Interviewer: A loop isoleucine stands out at this site, with a tyrosine, an isoleucine and a tryptophan from the binder gathered around it. The target is transcription elongation factor GreA from Myxococcia, and the binder is a helical minibinder of 67 residues.

The target sequence is: MSEKFPMTPSGFTAMKAHLKRLKDVDRPANSRAIEIARGHGDLSENADYSAAKEEQGLIEAKIRELEAKSLMAEVIDPTKLSGTRVKFGATVTIEDTDGGDSLTYVIVGEHEADIKKGRISIGAPVARALIGKEVGETVTLPGVKGKREVEVTKVEWLDVPALDQAETTS

The starting binder is: QSEAGLSEEELERRRTKRIFQSLLREYSRLVAAGASQAALEAVEEKIWKQLFDKGGISIFKEAYAEQ

A model of the two together, with the target as the first chain:
Amino acid sequence: MSEKFPMTPSGFTAMKAHLKRLKDVDRPANSRAIEIARGHGDLSENADYSAAKEEQGLIEAKIRELEAKSLMAEVIDPTKLSGTRVKFGATVTIEDTDGGDSLTYVIVGEHEADIKKGRISIGAPVARALIGKEVGETVTLPGVKGKREVEVTKVEWLDVPALDQAETTS
Amino acid sequence: QSEAGLSEEELERRRTKRIFQSLLREYSRLVAAGASQAALEAVEEKIWKQLFDKGGISIFKEAYAEQ
Repeated sequence: MSEKFPMTPSGFTAMKAHLKRLKDVDRPANSRAIEIARGHGDLSENADYSAAKEEQGLIEAKIRELEAKSLMAEVIDPTKLSGTRVKFGATVTIEDTDGGDSLTYVIVGEHEADIKKGRISIGAPVARALIGKEVGETVTLPGVKGKREVEVTKVEWLDVPALDQAETTS
Repeated sequence: QSEAGLSEEELERRRTKRIFQSLLREYSRLVAAGASQAALEAVEEKIWKQLFDKGGISIFKEAYAEQ
């Protein structure tokens, strides 16, 4: 518990919603499943009981993780930031210096990252290489056949929407 | 999926797209499972390395659109 975790406002809200569902829905449902399994008799060889206890451990571990992250979260609203330097919350456009193709993604907290939705964790190696760069700078990134150069062509400060209000648990 | 008569370049492009599709599926599976940051980062690193190979951004956009 020595350092803060940056998060967007929507990411923090989603994390809190996930924590609430774990506490209000998953934990009680699991407690009922354990109780039902106990009614089947021989607990030492009861597959339902063993599965429910395993699930309990997963639920409790996730609750502890999210509680700790919630306490250490530093909420940073990208729409309140400005400038041309890449930092947390930036929507960054990079261009391949060889081909002219581009990618755009936003640098977010690890809990809210999703590469398929254009969100990369601030802790990821690519994000670390981009942090601190200015529009117009070239960045060297690792590729399959060696290092490649990309250019930071745009930095924007846009709202980062929630991934899904029900993104907490399945 | 017929690959008869395709150039070497086209075959490599299709192979790369299948790699992206596999990596994107693995990423989605890990997210759904609540996997560790380290596990997610390992898959992300593979995606990024493939992205920065020749023509990778274009192929990635195709693979992503087909998810």

What are the outcomes based on?

Designer: Every structure and every effect on binding comes from a computational prediction, not from a measurement at the bench.

Interviewer: What does proline in place of the binder's Ile57 do to affinity?

Designer: It lowers predicted affinity. Ile57, in helix 3, rests on the target's Asp101 and Leu103, and the mutant has no reliable placement. Proline probably sacrifices that packing and may distort the helix.

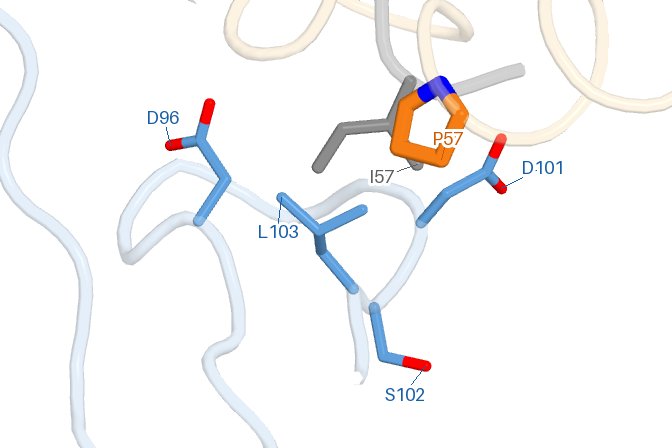
Proline in place of Ile57, with the old side chain gray, the new one orange and the target's Asp101 and Leu103 blue. Here and below, any dashes link polar atoms that lie close in one sampled model; the text follows the consensus of the predictions, so the two can differ.

Interviewer: Do serine in place of Gln37 and asparagine in place of Glu44 favor binding?

Designer: They are predicted to disfavor it. Gln37 lies against the target's Glu110, while Glu44 grazes its Ile115 and Ala124. Shorter side chains may not reach, though the mutant's position is uncertain.

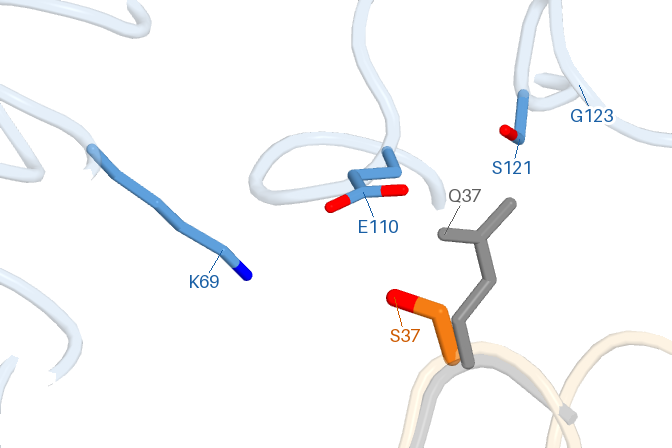
Serine in place of Gln37, overlaid on the earlier pose near the target's Glu110.

Interviewer: How do methionine in place of Lys49 and glutamine in place of Ser58 change binding?

Designer: They leave modelled binding about as is, and neither is kept. Met49 preserves the backbone hydrogen bond with the target's Val144. Position 58 trades a hydrogen bond to the target's Asp101 for packing against it.

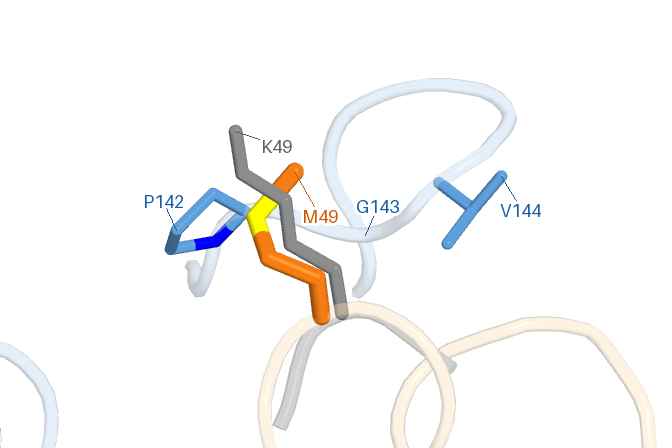
Methionine in place of Lys49, beside the target's Pro142, Gly143 and Val144.

Interviewer: What happens to affinity with leucine in place of Lys61?

Designer: It drops in the prediction. Lys61 donates a hydrogen bond to the backbone of the target's Ser102. Leucine's side chain cannot, which may be why no clear binding mode emerges.

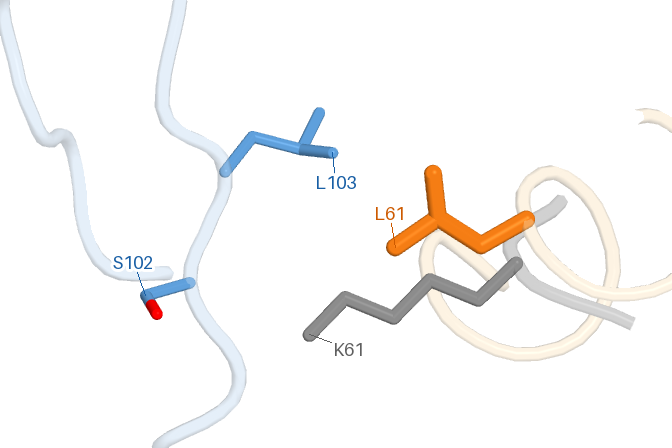
Leucine in place of Lys61, overlaid on the earlier pose near the target's Ser102 and Leu103.

Interviewer: Is binding favored by glycine in place of Leu24 and isoleucine in place of Ser28?

Designer: It is computed to be disfavored. Leu24 packs against the target's Lys116, and Ser28 hydrogen-bonds to it. The mutant cannot be placed reliably, but both contacts are probably lost, and glycine may loosen helix 1.

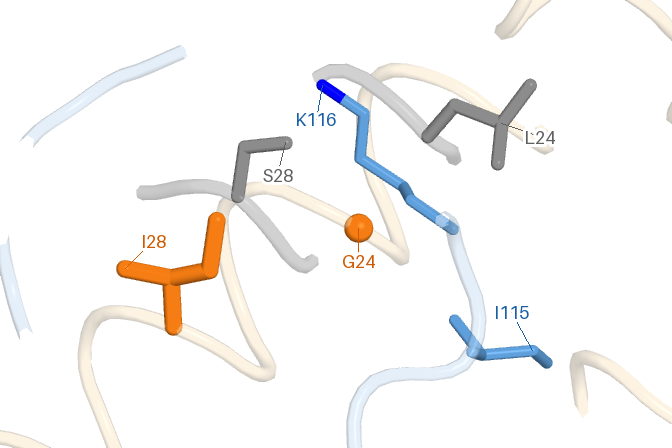
Glycine in place of Leu24 and isoleucine in place of Ser28, by the target's Ile115 and Lys116.

Interviewer: How does binding respond to phenylalanine in place of Gln37 and leucine in place of Trp48?

Designer: Predicted binding erodes. Trp48 spans a hydrophobic patch formed by the target's Tyr105, Ile115, Ile120 and Val126. Leucine may underfill it, but the pose is uncertain, and the change beside the target's Glu110 could contribute.

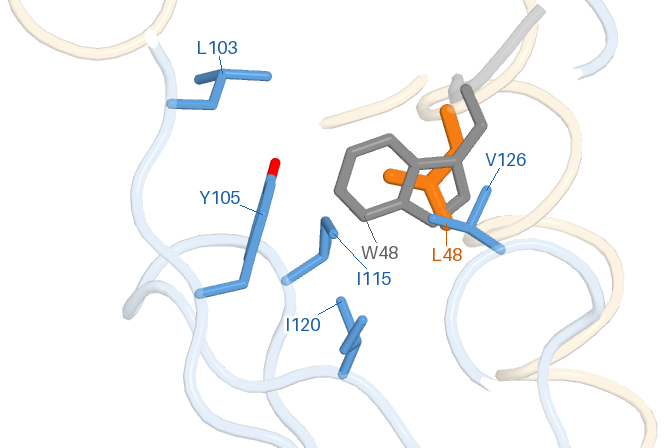
Leucine in place of Trp48, among the target's Tyr105, Ile115, Ile120 and Val126.

Interviewer: What do isoleucine in place of Glu44, tyrosine in place of Phe52, leucine in place of Lys54 and tyrosine in place of Ile57 do to affinity?

Designer: They lower expected affinity and leave no dependable pose. Glu44 and Lys54 only brush the target, whereas Phe52 nestles among its Ile94, Leu141, Arg148 and Val150. Disturbed packing at 52 or 57 is plausible, but the effects cannot be separated.

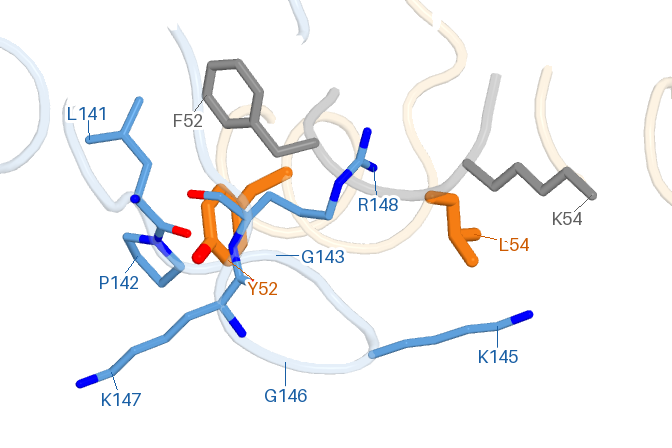
Tyrosine in place of Phe52 and leucine in place of Lys54, overlaid on the earlier pose near the target's Leu141 and Arg148.

Interviewer: Does glutamine in place of Val31 favor or disfavor binding?

Designer: It favors predicted binding, and this mutant replaces the start as the best design so far. Valine makes no lasting contact, while the longer glutamine hydrogen-bonds to the target's Asp114 and Lys116. An amide both donates and accepts, which seems to suit these opposite charges.

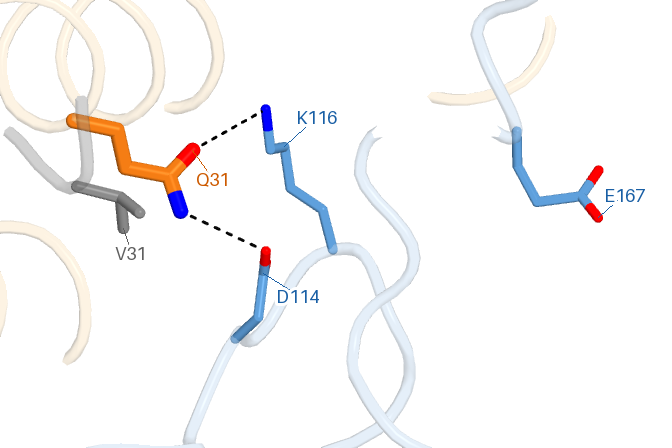
Glutamine in place of Val31, by the target's Asp114 and Lys116.

Interviewer: On that design, how does glutamate in place of Asp53 change binding?

Designer: Computed binding holds steady, so aspartate stays. Both acids hydrogen-bond to the backbone of the target's Val144 and Lys145, and the extra length apparently adds little.

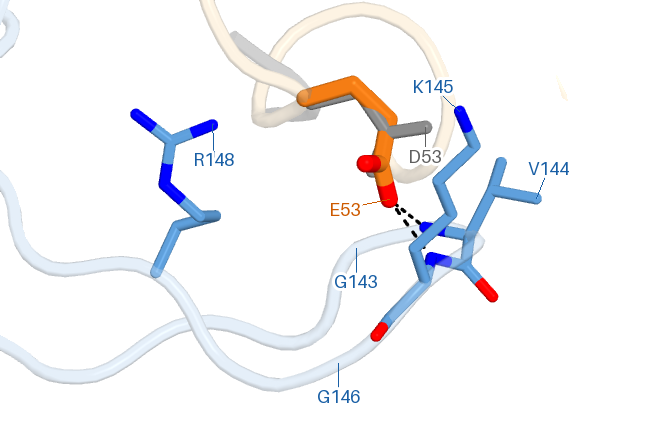
Glutamate in place of Asp53, beside the target's Val144, Lys145 and Arg148.

Interviewer: What does leucine in place of Lys49 do to affinity?

Designer: Nothing meaningful in the prediction, so lysine stays. Leucine adds contact with the target's Pro142 and keeps the hydrogen bond with its Val144. That bond joins two backbones, which may explain the tolerance here.

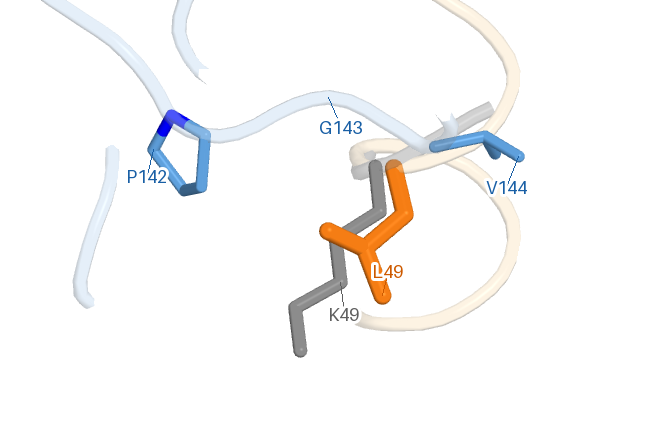
Leucine in place of Lys49, beside the target's Pro142, Gly143 and Val144.

Interviewer: Do tyrosine in place of Gln31 and methionine in place of Trp48 favor binding?

Designer: They strongly disfavor modelled binding, with no trustworthy pose. The amide bridging the target's Asp114 and Lys116 goes, as does the broad ring on its hydrophobic patch. Either loss could matter.

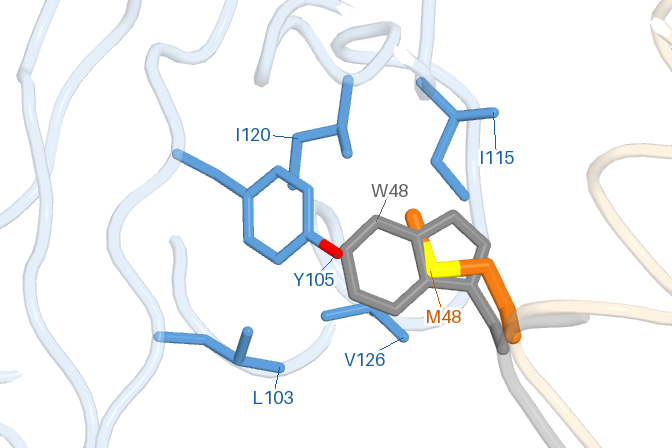
Methionine in place of Trp48, among the target's Leu103, Tyr105, Ile115, Ile120 and Val126.

Interviewer: How does glutamate in place of Gln31 alter binding?

Designer: It erodes predicted binding. The placement is unresolved, but glutamate has nearly glutamine's shape, so the likely causes are the missing hydrogen-bond donor and repulsion from the target's Asp114.

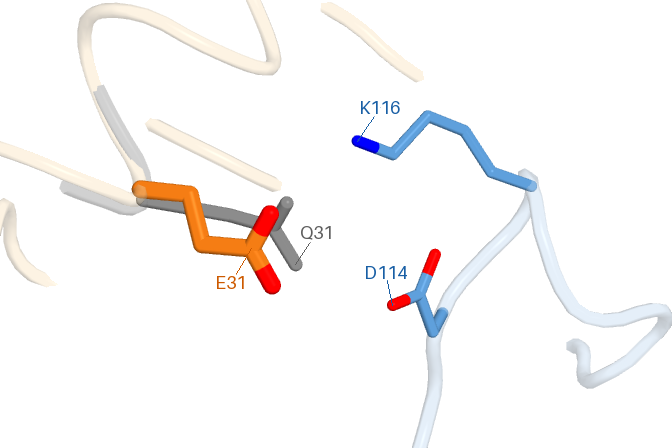
Glutamate in place of Gln31, overlaid on the earlier pose near the target's Asp114 and Lys116.

Interviewer: What does tyrosine in place of Phe52 do to affinity on its own?

Designer: It lowers computed affinity and leaves the pose uncertain. The pocket lined by the target's Ile94, Leu141 and Val150 is largely nonpolar, and may offer the added hydroxyl neither room nor a partner.

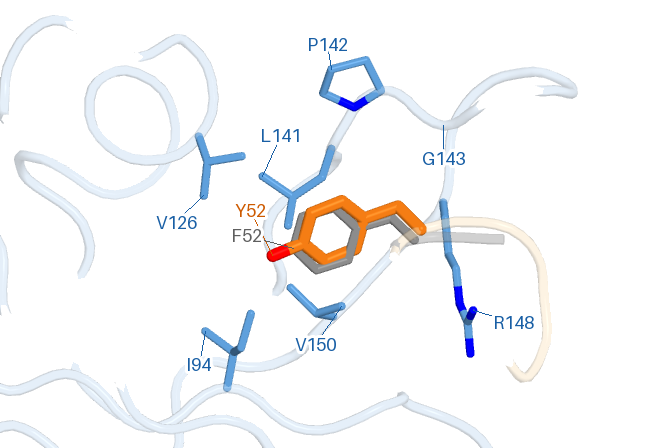
Tyrosine in place of Phe52, near the target's Ile94, Leu141, Arg148 and Val150.

Interviewer: Take arginine in place of Glu41, alanine in place of Glu44, tryptophan in place of Phe52 and lysine in place of Asp53. Is binding favored or disfavored?

Designer: It is strongly favored in the prediction, making this the best design so far. Glu41 sits close to a like charge, the target's Glu110, whereas Arg41 forms a salt bridge with it and a hydrogen bond to the backbone of the target's Gly123. Trp52 keeps phenylalanine's neighbors and also reaches the target's Val126, Val139, Thr140 and Val144, hydrogen-bonding to the Val139 backbone.

Ala44 still touches the target's Ile115, while Lys53 gives up aspartate's hydrogen bonds. Better charge pairing and a fuller pocket probably outweigh that loss, though no single substitution can take the credit.

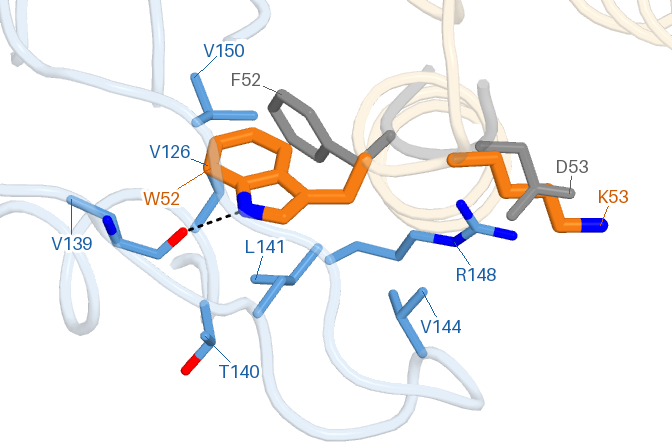
Tryptophan in place of Phe52 and lysine in place of Asp53, near the target's Val139, Leu141, Val144 and Arg148.

Interviewer: From there, how is binding changed by lysine in place of Gln31, arginine in place of Gln37, glutamate in place of Trp52 and valine in place of Ile57?

Designer: Expected binding erodes sharply, and no convincing complex emerges. A charge in Trp52's hydrophobic pocket is a likely cause, but the other substitutions also put contacts at risk, including those with the target's Asp114, His111 and Leu103.

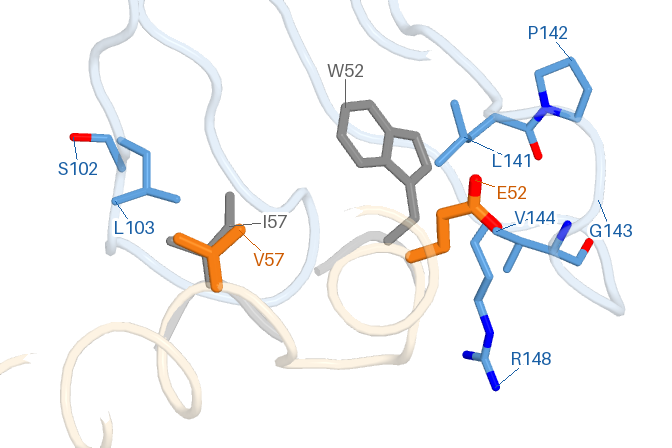
Glutamate in place of Trp52 and valine in place of Ile57, overlaid on the earlier pose near the target's Leu103 and Leu141.

Interviewer: What do aspartate in place of Lys53 and leucine in place of Tyr64 do to affinity?

Designer: They raise predicted affinity, and both carry forward. Lys53 hardly meets the target, while the restored aspartate rests on its Val144. Leu64 still lies against the target's Lys116, without tyrosine's hydrogen bond. An acid may suit the target's nearby Lys145 and Arg148, but the contacts do not clearly explain the gain.

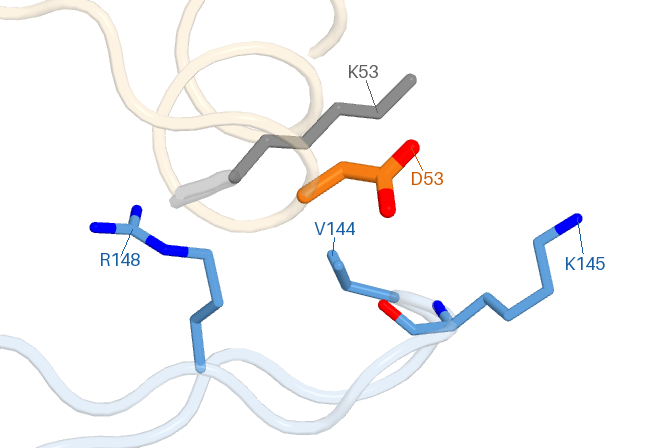
Aspartate in place of Lys53, by the target's Val144, Lys145 and Arg148.

Interviewer: Do phenylalanine in place of Ala44, histidine in place of Asp53, glutamine in place of Lys61 and proline in place of Leu64 favor binding?

Designer: They heavily disfavor computed binding, with no reliable placement. Phenylalanine may crowd the target's Ile115, and histidine may fit poorly by its Val144. Glutamine cannot keep Lys61's salt bridge to the target's Asp101, and proline may break helix 3.

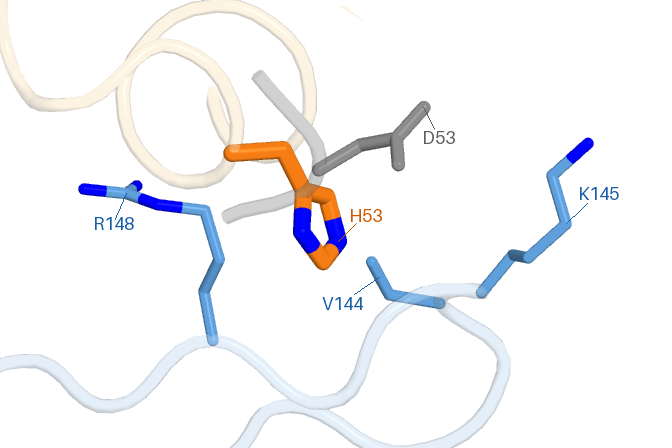
Histidine in place of Asp53, overlaid on the earlier pose near the target's Val144, Lys145 and Arg148.

Interviewer: How does binding change with aspartate in place of Ala38, lysine in place of Arg41, and methionine in place of both Lys54 and Phe60?

Designer: Predicted binding erodes badly. Asp38 brings a negative charge near the target's Glu110, and Lys41, though positive, fails to hold arginine's salt bridge. Met60 loses the packing against the target's Leu103, while position 54 stays peripheral. These effects probably combine.

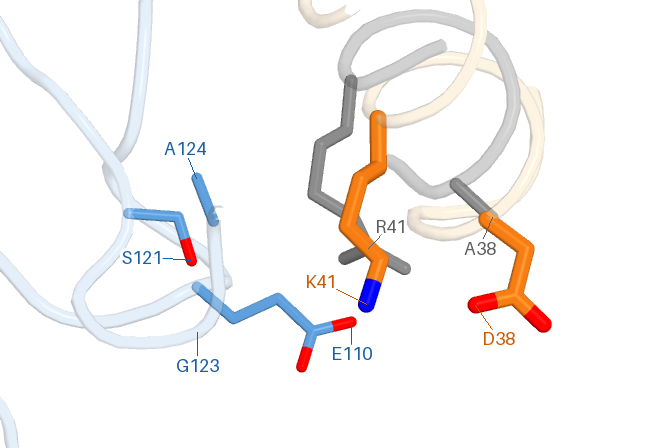
Lysine in place of Arg41 and aspartate in place of Ala38, near the target's Glu110 and Ala124.

Interviewer: Which design comes out best overall?

Designer: The one with glutamine in place of Val31, arginine in place of Glu41, alanine in place of Glu44, tryptophan in place of Phe52 and leucine in place of Tyr64. It is predicted to bind far better than the start.

Its sequence is: QSEAGLSEEELERRRTKRIFQSLLREYSRLQAAGASQAALRAVAEKIWKQLWDKGGISIFKEALAEQ

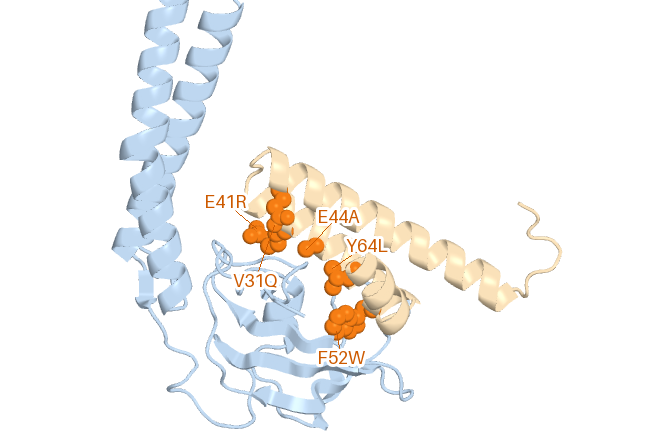
The whole final complex, with the target pale blue, the binder pale orange and side chains that differ from the start as orange spheres.

Interviewer: What does this target want from a binder?

Designer: The predictions favor large aromatics on helix 2, with Trp48 over the target's Ile115 patch and Trp52 in the pocket by its Leu141. Ile57 and Phe60 add hydrophobic cover for the target's Leu103, while Tyr27, Ile47 and a small Ala44 surround its Ile115.

Around that core, they favor matched polar groups: an amide at 31 for the target's Asp114 and Lys116, arginine at 41 for its Glu110, and lysine at 61 for its Asp101 and Ser102. Position 49 tolerates methionine or leucine, and 53 takes either acid.

They disfavor proline at 57, leucine at 61, glutamate at 31 and tyrosine at 52. With less certainty, since these substitutions come in groups, they also argue against shrinking Trp48, putting a charge at 52 and placing acids beside the target's Glu110.